Our target was a GCN5-related N-acetyltransferase from Bacillota, with this sequence: MNLRDIKEGDAGQILELVKICGPYVAPYNVYAYWILENYYSSTCKVVEDLNRIIGYVSGMPSVDKGTLFIWQICVHNDYRGKGVATLLLDSLFKKAKEYMFEKIELSISESNYASQKLFKNYSEKNNLKIIEINRCVFGDITEIVYEISLT

And our starting binder, a 72-residue minibinder, was this: MTYKQFNFLMQPLVAMFDVKGEITDKQAKELRKIAEKKIAEAQAKNGDEIDDEQAAKLFEKIMKEMEEALKN

The site ran from the target's loop at Y28 and N29, along a helical stretch bearing Y31, I35, Y39 and Y40, to strand residues M60, P61, F69 and W71, with Y99 and F101 nearby. The binder met it mainly through its first and third helices. Every structure and outcome here was predicted by computer, and none was tested experimentally.

Each candidate was a mutation of the binder, compared with the parent sequence, meaning the best design up to that point.

We began with V19W, where the first helix's valine rested against the target's Y99 and F101. It was flagged as probably indistinguishable from the parent sequence, so valine stayed. The tryptophan version had no reliable pose, which left its contacts unknown and the tie uncertain.

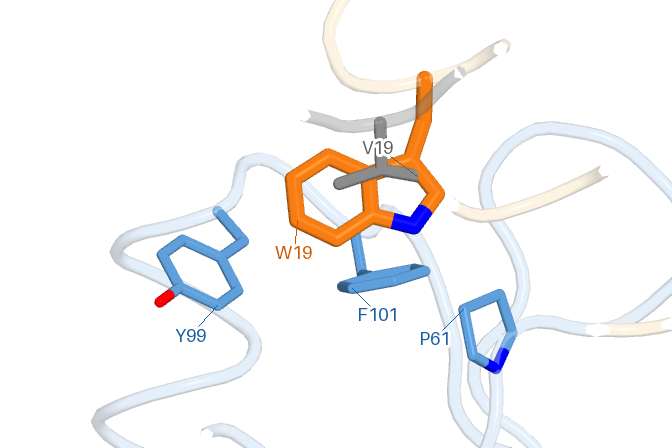
V19W beside target P61, Y99 and F101, with the old side chain gray, the new one orange and target residues blue. Only one of the repeated predictions is pictured each time, with dashes for its possible hydrogen bonds; the text goes by what most predictions agree on, which may be fewer bonds.

Next came A15S, one turn earlier, where alanine touched the target's P61. Adding it was expected to make binding tighter, and it joined the parent sequence. Serine kept that contact and hydrogen-bonded to the target's S62 backbone. Its hydroxyl likely supplied a polar partner while adding very little bulk.

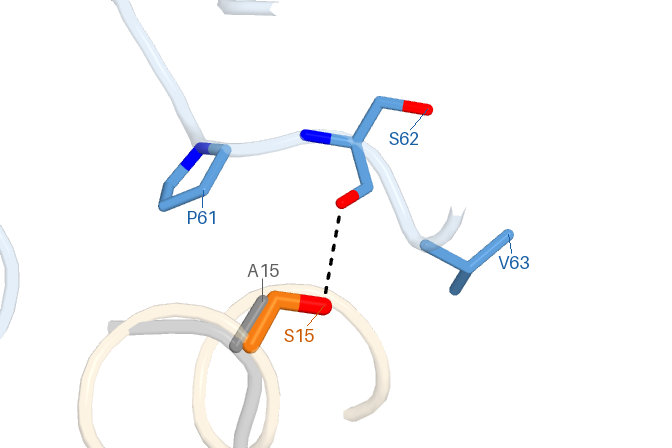
A15S with target P61, S62 and V63.

E60K reversed a charge in the third helix, at a glutamate with no lasting target contact. Under this mutation, predicted binding was better, and we carried it forward alongside A15S. Lysine made no lasting contact either, so the interface offered no explanation, though overall charge might have mattered.

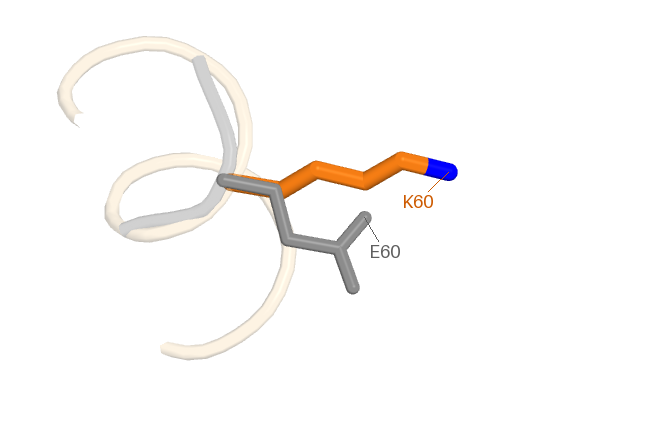
E60K, with no target residue near enough to draw.

In the same helix, A56F replaced an alanine lying against the target's Y31. Compared with the parent sequence, it produced far looser predicted binding. No dependable pose emerged. Presumably the tiny alanine let the helix approach the tyrosine closely, leaving no room for another ring.

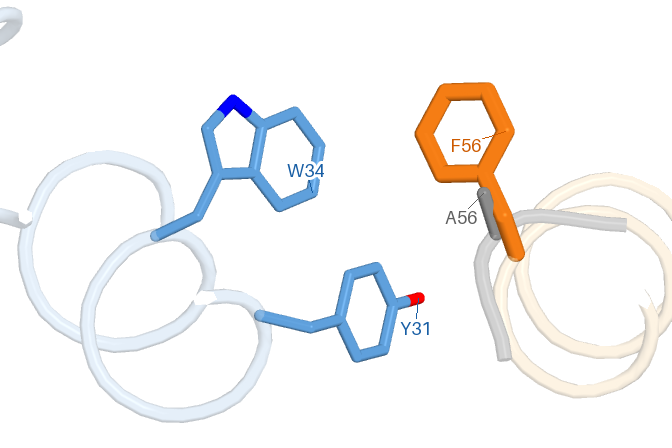
A56F with target Y31 and W34.

One turn on, F59H changed a phenylalanine nestled among the target's Y31, W34, I35 and Y39. This candidate was flagged as probably much looser, and could not be placed with confidence. Histidine is also aromatic, but smaller and more polar, which likely suited that hydrophobic patch poorly.

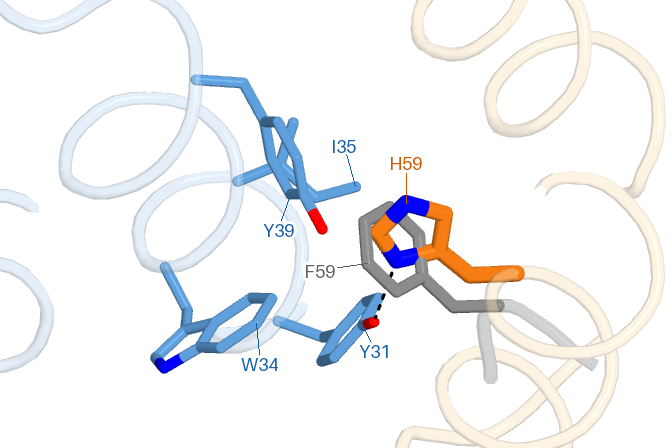
F59H with target Y31, W34, I35 and Y39.

Back in the first helix, L13I altered a leucine that touched the target's Y39 and shared a backbone hydrogen bond with Y40. We found that adding it should weaken binding. Yet isoleucine kept both interactions and also packed against Y40, while binder L9 picked up target I35. The contacts did not explain the loss; perhaps branching next to the backbone sat badly in this helix.

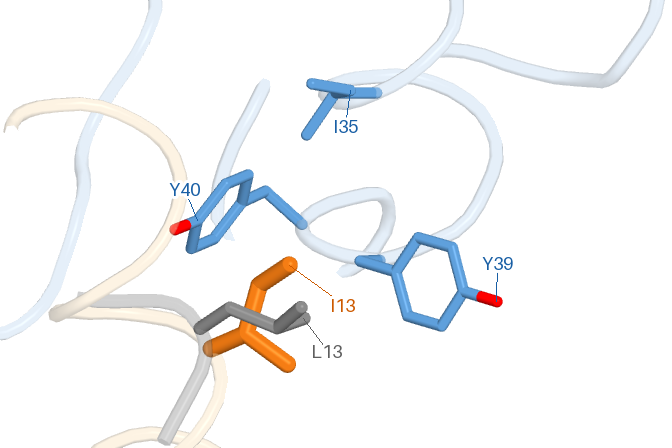
L13I with target I35, Y39 and Y40.

F8K swapped out a first-helix phenylalanine that lay on the target's M60, F69 and W71. With lysine there, modelled binding was far worse, and the pose was unresolved. A charge on that greasy strand surface would probably lose water without gaining a partner.

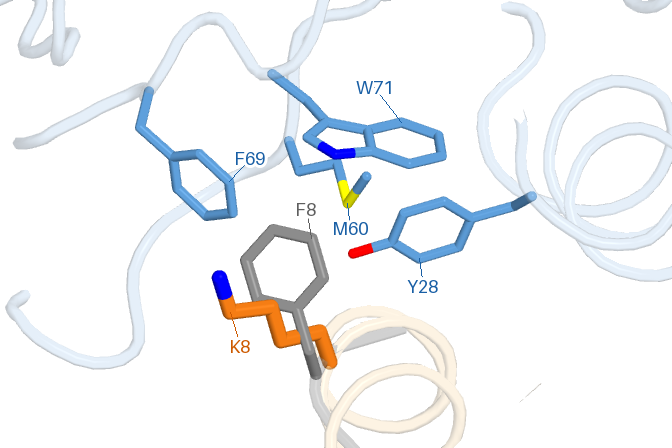
F8K, overlaid on the parent pose, with target Y28, M60, F69 and W71.

Then came M10Q, at a first-helix methionine that only grazed the target's Y40. Relative to the parent sequence, it gave looser predicted binding. Glutamine grazed Y40 too, but other contacts shifted. Binder M1 traded its hold on target N29 for Y31, binder L9 gained target I35, and binder R32 left target V63. The cost may therefore have been indirect, through how the binder sat.

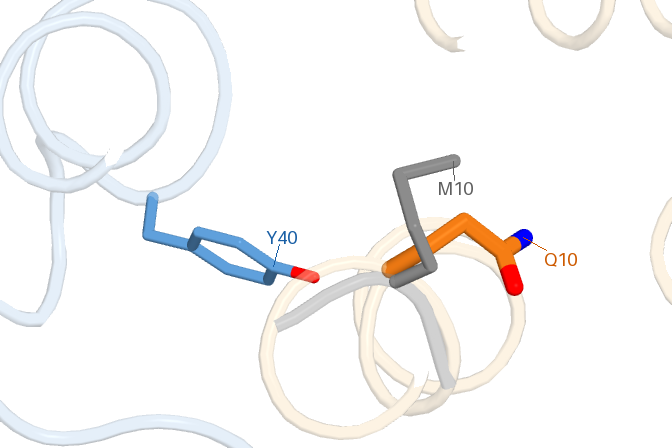
M10Q with target Y40.

D52Q changed a third-helix aspartate that packed against the target's N29 and Y31 and hydrogen-bonded to the Y31 backbone. It came up as probably far looser, with no trustworthy pose. Glutamine is longer and neutral, so it plausibly could not reproduce that short-range bond.

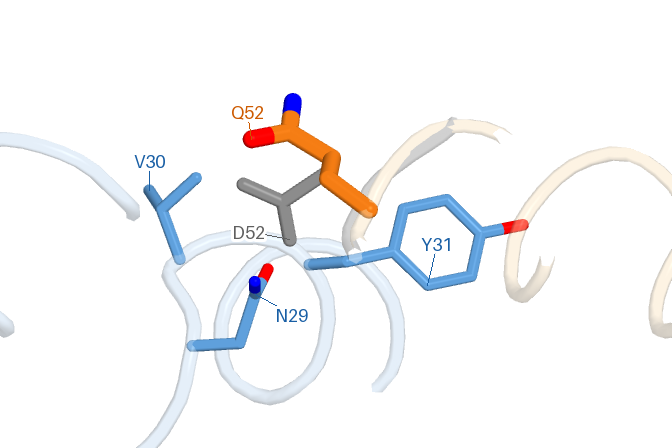
D52Q with target N29, V30 and Y31.

F17V replaced a first-helix phenylalanine leaning on the target's Y39. Adding it was predicted to weaken binding greatly, and no clear placement was found. Valine likely fell short of the tyrosine, and may have supported the helix less well.

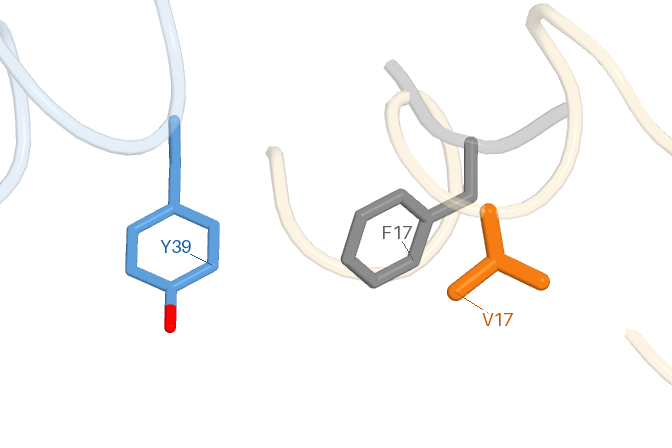
F17V, overlaid on the parent pose, with target Y39.

We returned to the phenylalanine on the target's M60, F69 and W71 with F8I. Under this mutation, computed binding was much worse, again without a reliable pose. Since isoleucine is hydrophobic and fared poorly like lysine, the position seemed to need a broad, flat ring.

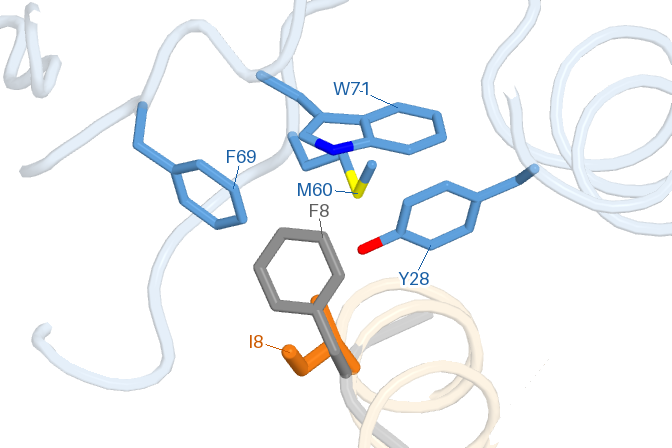
F8I, overlaid on the parent pose, with target Y28, M60, F69 and W71.

P12K replaced a proline within the first helix, seated against the target's Y40, M60 and P61. Set against the parent sequence, it produced far looser predicted binding and no settled pose. A long, charged side chain was probably too much for this enclosed spot.

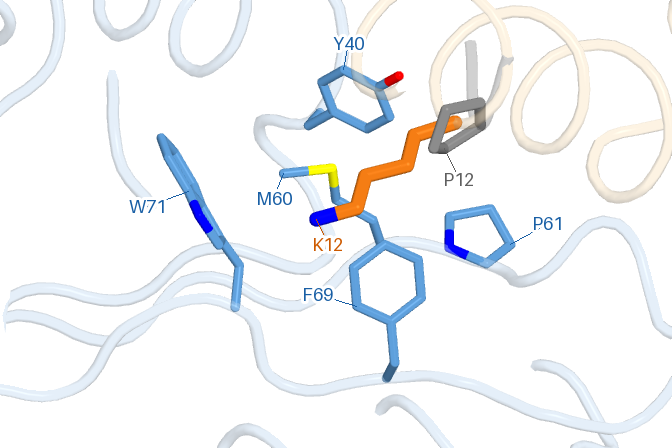
P12K, overlaid on the parent pose, with target Y40, M60, P61, F69 and W71.

K20N altered a first-helix lysine that just brushed the target's S42 and Y99. It was flagged as probably much looser, and its pose was uncertain. Such faint contacts hardly explained this, although asparagine is shorter and generally less favorable in helices.

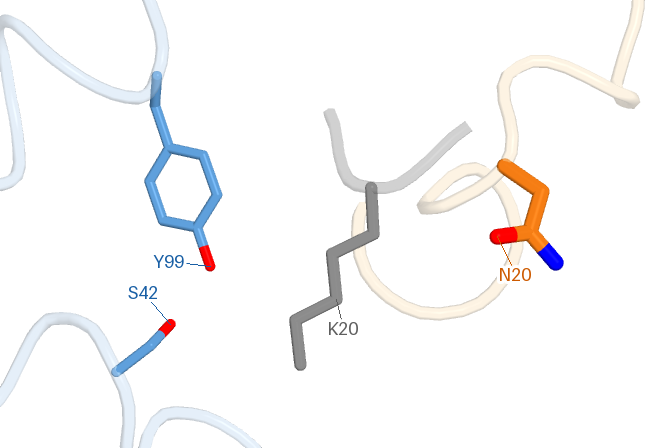
K20N, overlaid on the parent pose, with target S42 and Y99.

P12N revisited the proline against the target's Y40, M60 and P61. Adding this mutation was expected to make binding far tighter, and it entered the parent sequence with A15S and E60K. Asparagine held on to Y40 and M60 but not P61. Binder M1 gained target Y28 and A32, while binder F8 and L9 lost target W71. Unlike lysine, asparagine is compact and neutral, and unlike proline it has a backbone NH, so it may have let the helix resettle without crowding the site.

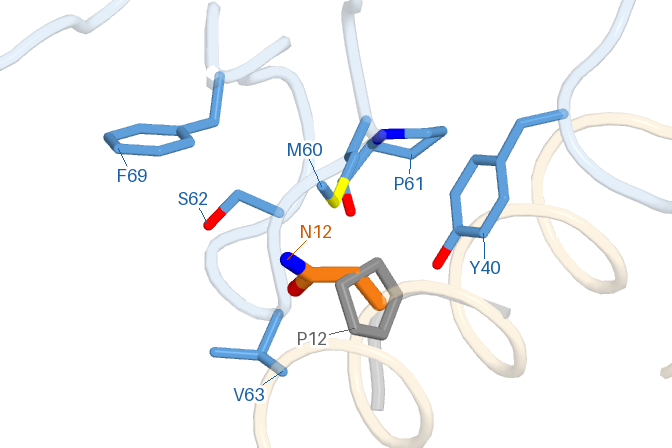
P12N with target Y40, M60, P61, S62, V63 and F69.

L13V changed the leucine that now touched both Y39 and Y40 on the target, still with its backbone hydrogen bond to Y40. Under it, predicted binding was far worse. Valine nevertheless retained those interactions. Binder N12 gained a backbone hydrogen bond with target Y40 and binder D25 packed against target K65, while binder M1 lost target A32. Like isoleucine, valine branches next to the backbone, and it is smaller too, so leucine's shape seemed to matter.

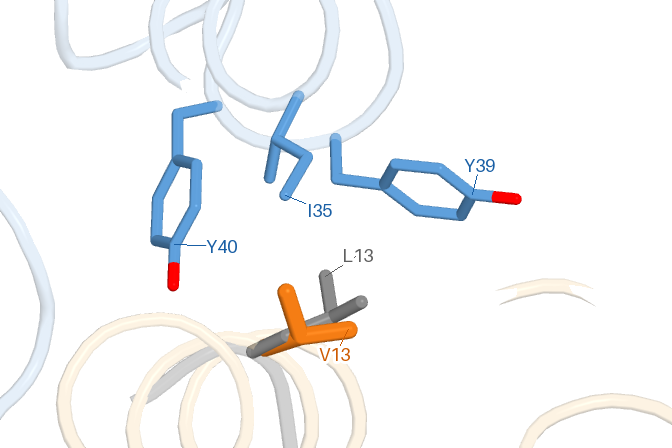
L13V with target I35, Y39 and Y40.

With K20E, we changed the lysine now skimming the target's Y39, S42 and Y99. Compared with the parent sequence, it produced roughly equivalent predicted binding, so lysine stayed. Glutamate packed against Y99 and hydrogen-bonded to it, without evident benefit. Read alongside K20N, this suggested that a long, helix-friendly side chain mattered more than the sign of its charge.

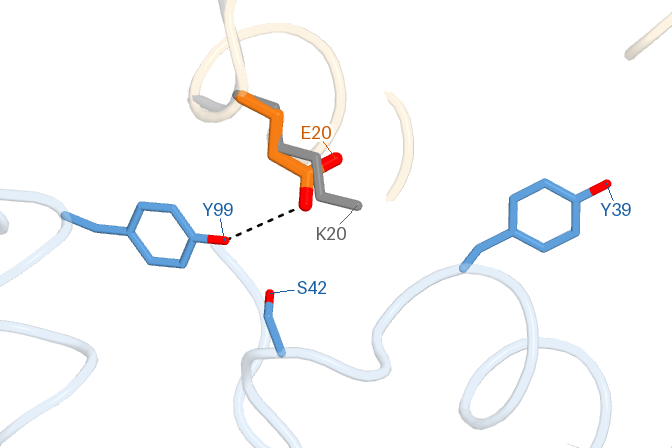
K20E with target Y39, S42 and Y99.

I50N replaced a loop isoleucine that shared a backbone hydrogen bond with the target's N29. It was flagged as probably far looser. Asparagine scarcely reached N29, binder M1 lost its own hydrogen bond there, and binder D52 lost its bond to the target's Y31 backbone. New contacts, binder F6 with target Y31 and a backbone bond between binder N12 and target Y40, apparently did not compensate. Isoleucine may have held the loop in shape for that network.

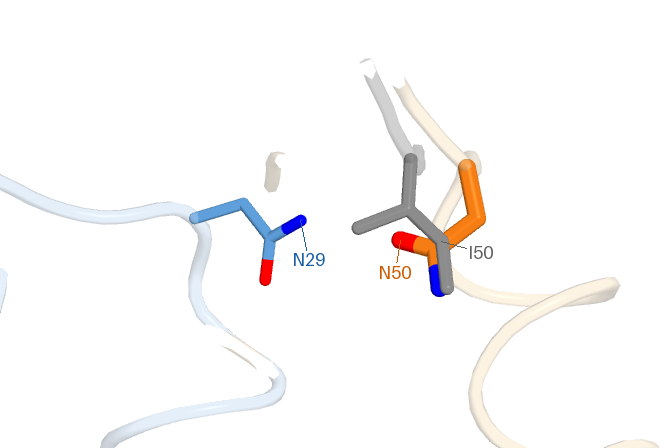
I50N with target N29.

The best design overall thus carried P12N, A15S and E60K. It was predicted to bind far better than the start, with a confidently modelled interface.

Here was its sequence: MTYKQFNFLMQNLVSMFDVKGEITDKQAKELRKIAEKKIAEAQAKNGDEIDDEQAAKLFKKIMKEMEEALKN

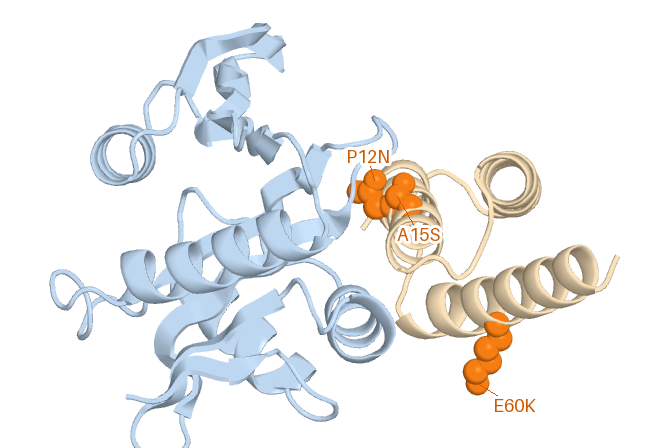
The final complex, with the target pale blue, the binder pale orange and side chains that differ from the start as orange spheres.

So what did this target want? The predictions favored phenylalanines at binder positions 8, 17 and 59, facing the target's F69, its Y39 and its patch around Y31 and I35, respectively. They favored leucine at binder position 13 against the target's Y39 and Y40, a compact asparagine at 12, and serine at 15 to reach the target's S62 backbone. Around the target's N29 and Y31, they preferred the binder's I50, its short, acidic D52 and its tiny A56. At the margins, they favored methionine at binder position 10, lysine at 60, and either lysine or glutamate at 20.

They argued against bulk at binder position 56, lysine at 8 or 12, isoleucine or valine at 13, asparagine at 20 or 50, and giving up any of those phenylalanines. Throughout, side-chain fit seemed to matter most, and a new contact alone did not ensure tighter predicted binding.